The surface this binder covers is a patch of helix, strand and loop on a bacterial protein of the nucleotidyltransferase family. The binder is a nanobody, numbered sequentially along its chain rather than by an antibody scheme. Every structure and binding outcome here is a prediction, with no affinity experiment behind it.

Target sequence: MTGGEKKDFADFIAALNAQGVEYVIVGGYAVVFHGHVRFTKDIDILVRPTPRNAKRLMSALKGFGFGGLGLKESDVRPGNIIQLGRPPNRIDLLMSIDGVDADAAWDERVMGSFLGQTAGFLSKERLIENKKATGRTQDRADAEALERE

Starting nanobody: QVQLVESGGGLVQPGGSLRLSCAASGFTLDDAVLAWFRQAPGKEREGVSWLIVIYELTTYVDSVKDRFTISRHNANNTVYLQMNMLKPEDTAIYYCAASTKPPKNLRSEDGYYWGQGTQVTVSS

Backbone model:
Amino acid sequence: MTGGEKKDFADFIAALNAQGVEYVIVGGYAVVFHGHVRFTKDIDILVRPTPRNAKRLMSALKGFGFGGLGLKESDVRPGNIIQLGRPPNRIDLLMSIDGVDADAAWDERVMGSFLGQTAGFLSKERLIENKKATGRTQDRADAEALERE
Amino acid sequence: QVQLVESGGGLVQPGGSLRLSCAASGFTLDDAVLAWFRQAPGKEREGVSWLIVIYELTTYVDSVKDRFTISRHNANNTVYLQMNMLKPEDTAIYYCAASTKPPKNLRSEDGYYWGQGTQVTVSS
């Protein structure tokens, strides 16, 4: 992650916070947050797919400079994914994750910081459930590492 | 060589606040994991808070979340632990710890350098 990419991602998280977007950091950075340090590059964010939150997300995207991308409130729906940035370092906005209810993920989130910004992370218990439900080789390794802690 | 020196401990009433400081020297912070551990009387030392510098990511043990904040000041190589809403069960010797490479398991004591510790006592 370059210094420019780090700042852009930090500014994006700040934009989500400023608009009150209800989101939870999931995936590899949540694994690191819970104590299992491994390489990860994409930032995975679960966004609650409610009409109110869709409006907040669109406001955050517009304020960050993504207003011209043609994204609409209707893109914030269960099962959808919005990908921002370019490989190898991108942000995935997920509207659902395997094995975990989005409301439970939000309600049980654990607060920390990421890239100097306050952020909520998927709870350890829900992250283990998510990894087991997804079930790929890395996901099983992550679940095992998290359970030993 | 790597040295970590804690300060800021003391006696405080329940509900009070303290800020612990840790002066670090002898290593580059860029890829470090900075941490606070504590050892209560008669208990094993346990992790409290971690800062993974490269990600600017902080994490905490459940018992202190929303009350404790780890931070650093890069210009003077100082690590801080801000402790708010202190409870009697927070009474312990607090140790600053640092790893010059991220350990695979943050909560394991393996791979850390240690300070001498500073006493925090939460009592009426």

Each mutant is built on the reference, meaning the best design so far, and compared with it.

The binder's Glu56, in CDR2, forms a salt bridge with the target's Lys6 and hydrogen bonds to the backbones of Leu115 and Gly116. Does E56L give better predicted affinity than the reference has? No, poorer. Leucine keeps the contacts with Leu115 but loses Lys6 and Gly116, probably because a hydrocarbon side chain cannot replace their polar partner.

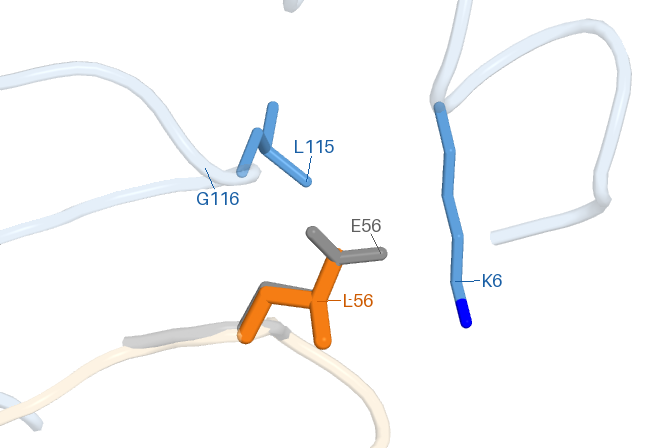
E56L beside the target's Lys6, Leu115 and Gly116, with the old side chain gray, the new one orange and target residues blue. Each close-up shows one of several predicted models, with close polar atoms joined by dashes; a bond that most other predictions lack is treated as absent in the text.

In CDR3, Asn105 hydrogen bonds to the target's Glu149. Does N105S hurt or help predicted binding? It helps, and this mutant becomes the reference. Serine keeps the bond, while the binder's Glu56 and Thr58 gain contacts with Gly116 and Ser113. A shorter hydrogen-bond donor may let the binder settle more comfortably.

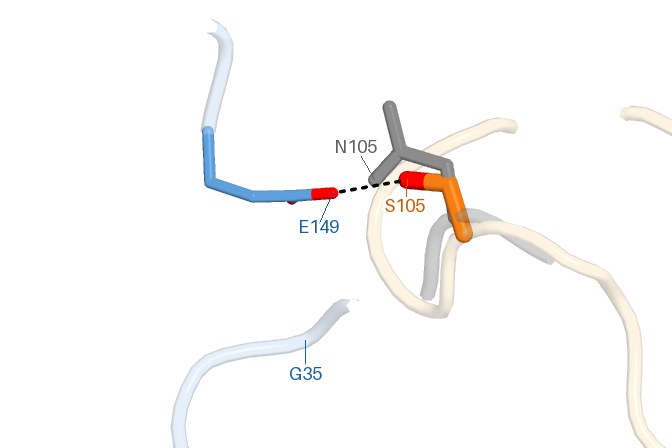
N105S with the target's Gly35 and Glu149.

The binder's Thr58 bonds through both backbone and side chain to Ser113, on a target strand. Would swapping in T58P be an upgrade for binding? No, a large predicted downgrade. The model cannot place this mutant reliably. Proline has neither a backbone NH nor a hydroxyl, so it likely breaks the pairing with the strand.

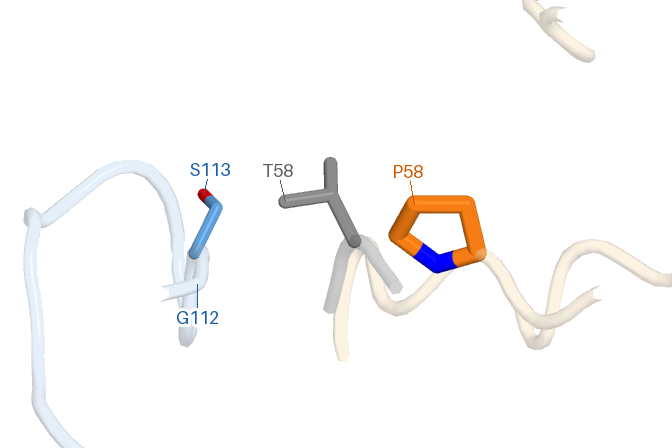
T58P with the target's Gly112 and Ser113.

Leu106 of CDR3 rests against the target's Gly35 and Val37, sharing a backbone hydrogen bond with Gly35. Would L106S leave the binder binding any differently? Yes, far more weakly in the prediction, with no dependable docking arrangement. Serine is probably too small to cover this largely nonpolar spot.

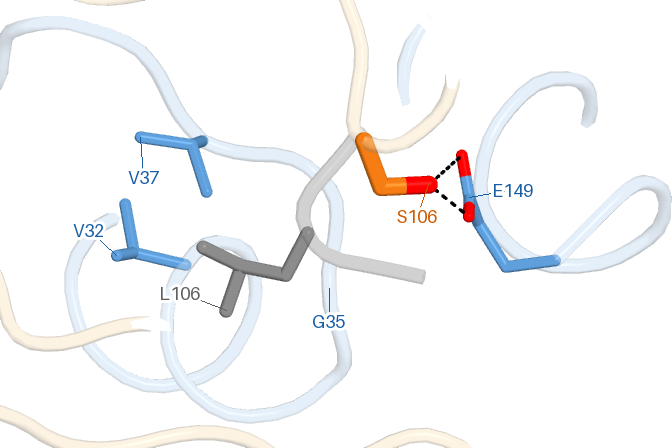
L106S with the target's Val32, Gly35, Val37 and Glu149.

Return to Thr58 and its bonds to the target's Ser113. Is predicted binding lower or higher after T58Y? Much lower. Tyrosine keeps the backbone pairing and touches Ser113, but the other hydrogen bonds there vanish, and neighboring Glu56 loses the target's Gly116. A short hydroxyl-bearing side chain seems to fit this strand better than a ring.

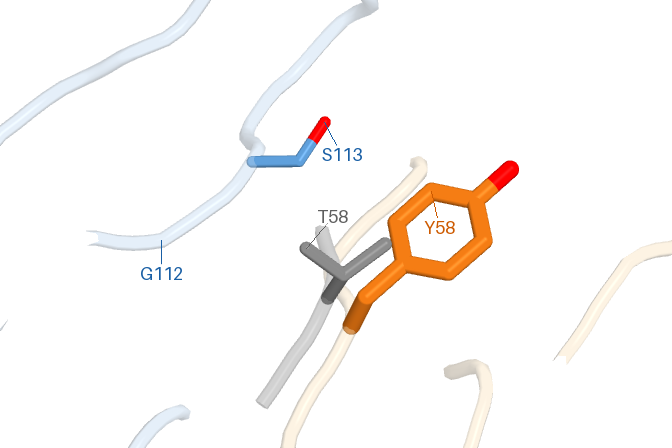
T58Y with the target's Gly112 and Ser113.

The binder's Thr59 lies against the target's Phe33 and hydrogen bonds to its backbone. Does T59H improve predicted affinity? No, it is far poorer. No trustworthy complex emerges, perhaps because histidine is too bulky to make threonine's close-range bond.

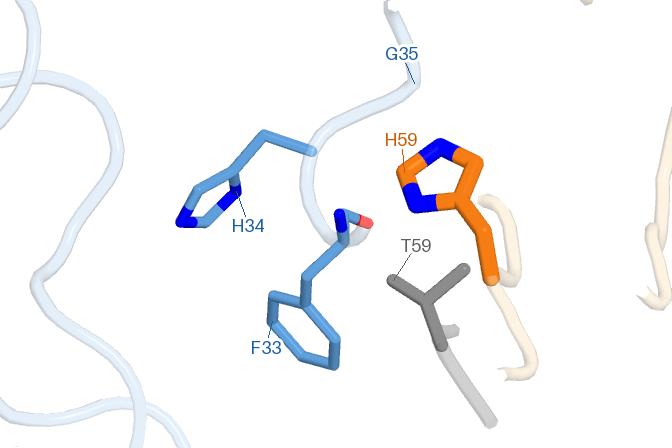
T59H with the target's Phe33, His34 and Gly35.

The binder's Pro103 only grazes the target's Val37, while Leu106 sits on Gly35 and Val37. Does P103S/L106Y hurt or help predicted binding? Neither, so the reference stays. Ser103 finds no steady partner. Tyr106 keeps leucine's contacts and adds hydrogen bonds to the backbone of Val32, Phe33 and Gly35, but the binder's Glu56 loses Lys6 and Gly116. Gains and losses may cancel, though the two edits cannot be judged separately.

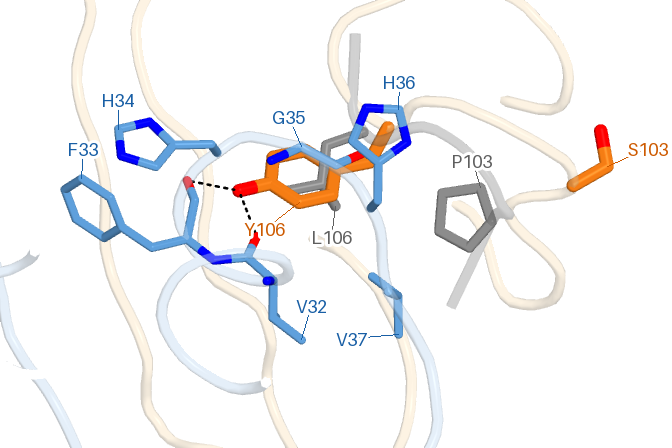
P103S/L106Y with the target's loop residues Gly35, His36 and Val37 and nearby Val32, Phe33 and His34.

Consider Thr59 again, bonded to the backbone of the target's Phe33. Would T59R be an upgrade? No, a steep downgrade in modelled binding. Arginine still touches Phe33 but bonds to the His34 backbone instead, and the binder's Glu56 loses its Gly116 contacts. As with histidine, a larger side chain seems unable to reproduce threonine's fit.

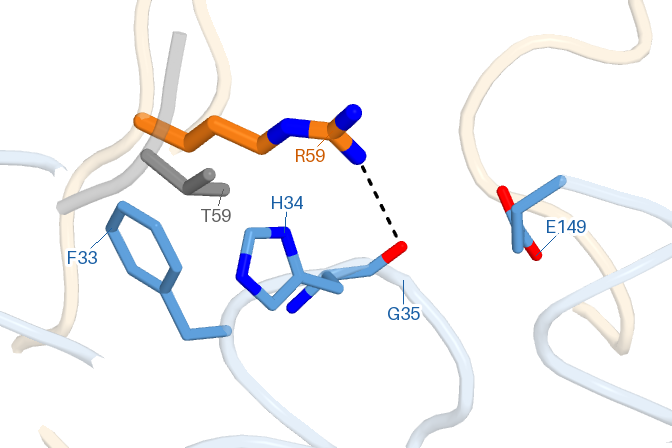
T59R with the target's Phe33, His34, Gly35 and Glu149.

Arg107 of CDR3 just brushes the target's His34 and Glu149. Would R107F change how the binder is expected to bind? Yes, it is predicted to bind more weakly. Phenylalanine lies against His34, Gly35 and Glu149, yet the binder's Thr58 loses hydrogen bonds to Ser113. The added packing may not make up for removing a positive charge near a glutamate.

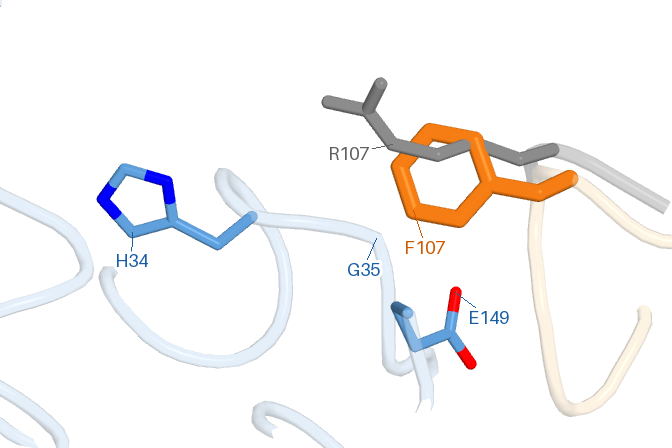
R107F with the target's His34, Gly35 and Glu149.

Tyr55 of CDR2 leans on the target's Tyr29 and pairs with the Leu115 backbone. Is computed binding lower or higher after Y55H? Far lower, and the binder's placement becomes uncertain. The smaller, more polar ring probably fills this site less well.

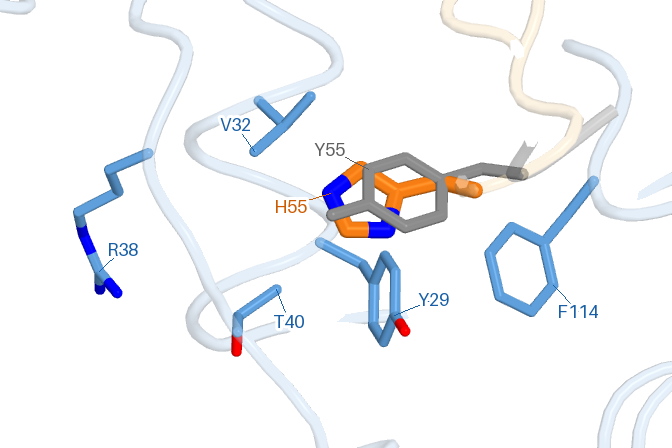
Y55H with the target's Tyr29, Val32, Arg38, Thr40 and Phe114.

The binder's Ile52 and Pro102 make only faint contact with the target's Val32 and Val37, respectively. Does I52V/P102L give better predicted affinity? Yes, and both edits enter the reference. Val52 remains marginal, while Leu102 now packs against Val37. That hydrophobic contact is a plausible cause, but neither edit is tested alone.

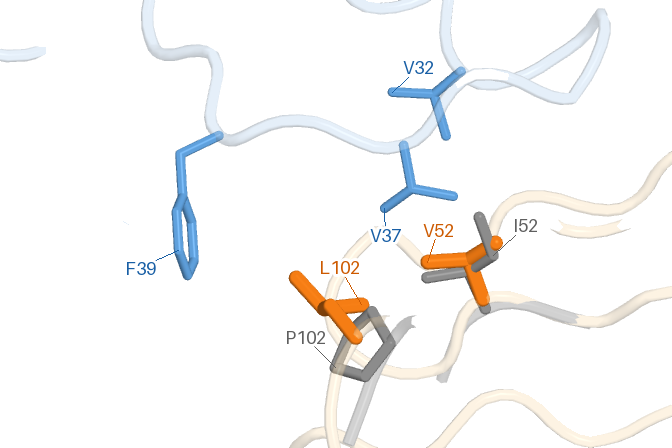
I52V/P102L with the target's Val32, Val37 and Phe39.

In this reference, Tyr55 touches the target's Tyr29 and Val32 and still pairs with Leu115. Does Y55V hurt or help predicted binding? It hurts badly. Valine keeps the backbone bond and Tyr29, trading Val32 for Phe114. Hydrophobic character alone seems insufficient without tyrosine's size and reach.

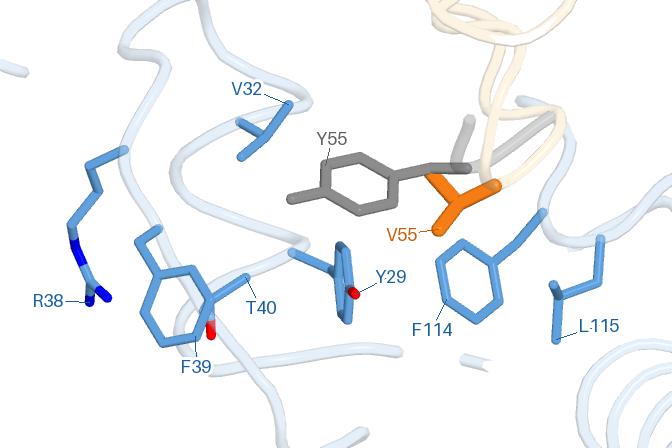
Y55V with the target's Tyr29, Val32, Phe114 and Leu115 among its neighbors.

Lys104 of CDR3 uses its backbone to bond with the target's His36 and Val37. Would swapping in K104M be an upgrade? Yes, a predicted upgrade, and it joins the reference. Methionine keeps the backbone bond to Val37 and also packs against it, which likely suits valine better than a charged neighbor does. The binder's Val52 now meets Val32 and Val37, and Tyr55 bonds to the Arg38 backbone, although Glu56 and Thr58 shed some hydrogen bonds.

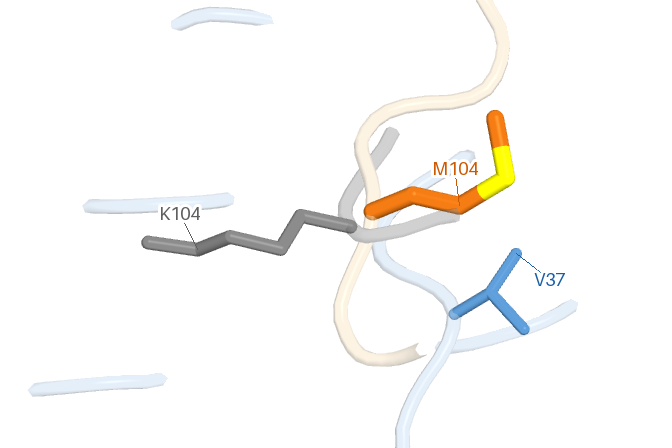
K104M with the target's Val37.

The binder's Val33, in CDR1, scarcely reaches the target's Val37. Would V33Y leave predicted binding any different? Yes, much weaker. Tyrosine makes no firmer contact, and despite polar gains at Glu56 and Thr58, the binder's Val52 loses Val32 and Val37, and Tyr55 loses Val32. The ring may disturb the neighboring CDR2 loop.

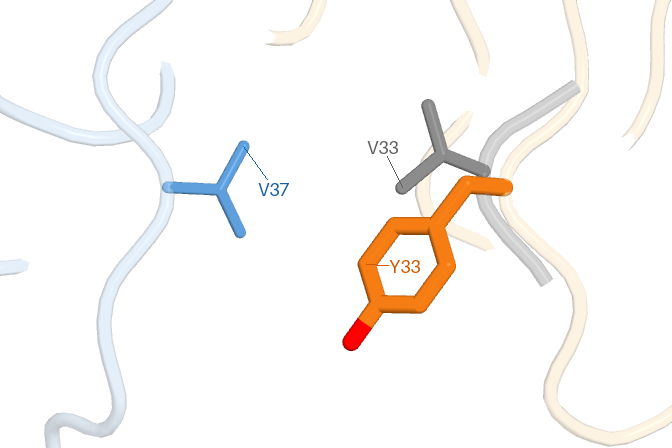
V33Y with the target's Val37.

The binder's Tyr55 now touches the target's Met1, Tyr29 and Val32 and bonds to the backbones of Arg38, Thr40 and Leu115, while Leu106 holds Gly35 and Val37. Is predicted binding lower or higher after Y55N/L106P? Far lower, with no convincing bound arrangement. Asparagine removes the aromatic ring and proline removes a backbone NH, so either or both could be responsible.

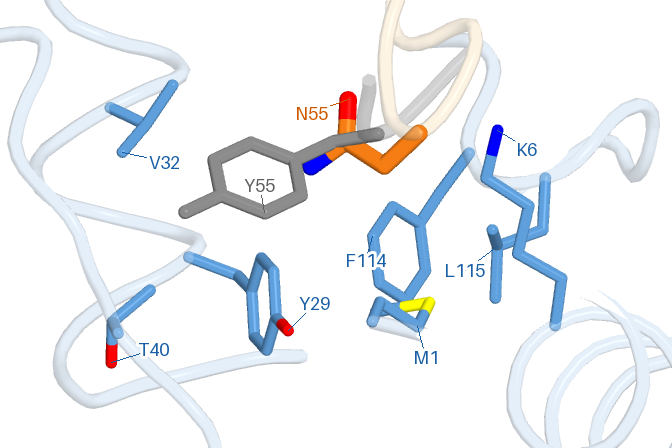
Y55N, with the mutant laid onto the reference's pose, near the target's Met1, Tyr29, Val32, Thr40 and Leu115.

The best design overall carries I52V/P102L/K104M/N105S. It is predicted to bind far better than the starting nanobody, and its interface is modelled with confidence.

Final sequence: QVQLVESGGGLVQPGGSLRLSCAASGFTLDDAVLAWFRQAPGKEREGVSWLVVIYELTTYVDSVKDRFTISRHNANNTVYLQMNMLKPEDTAIYYCAASTKLPMSLRSEDGYYWGQGTQVTVSS

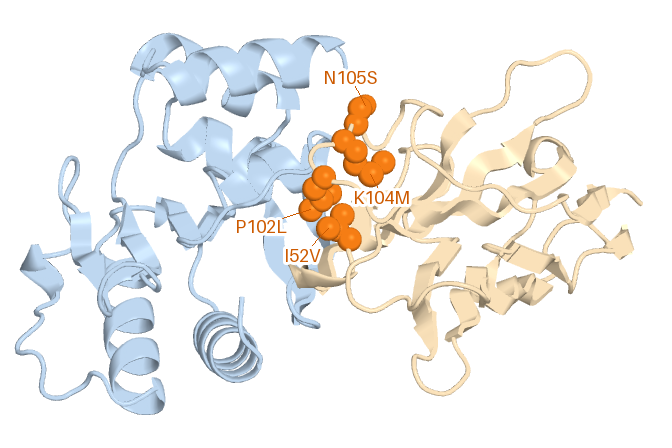
The whole final complex, with the target pale blue, the binder pale orange and side chains that differ from the start as orange spheres.

For this target, the predictions favor a CDR2 that pairs with the backbone at Ser113 and Leu115. The binder's Tyr55 supplies a large ring against Tyr29 and Val32, and Leu57, never varied, contacts Phe33, Phe114 and Phe121. Small hydroxyl-bearing threonines suit positions 58 and 59. Glutamate is preferred to leucine at 56, although its salt bridge is absent from the final model.

In CDR3, the predictions favor hydrophobic side chains around the target's Val37: Met104, Leu106 and probably Leu102, with tyrosine apparently tolerated at 106. A short donor, Ser105, suits the target's Glu149. They argue against proline where the backbone pairs with the target, smaller side chains at 55 or 106, bulky ones at 33, 58 or 59, and phenylalanine in place of Arg107.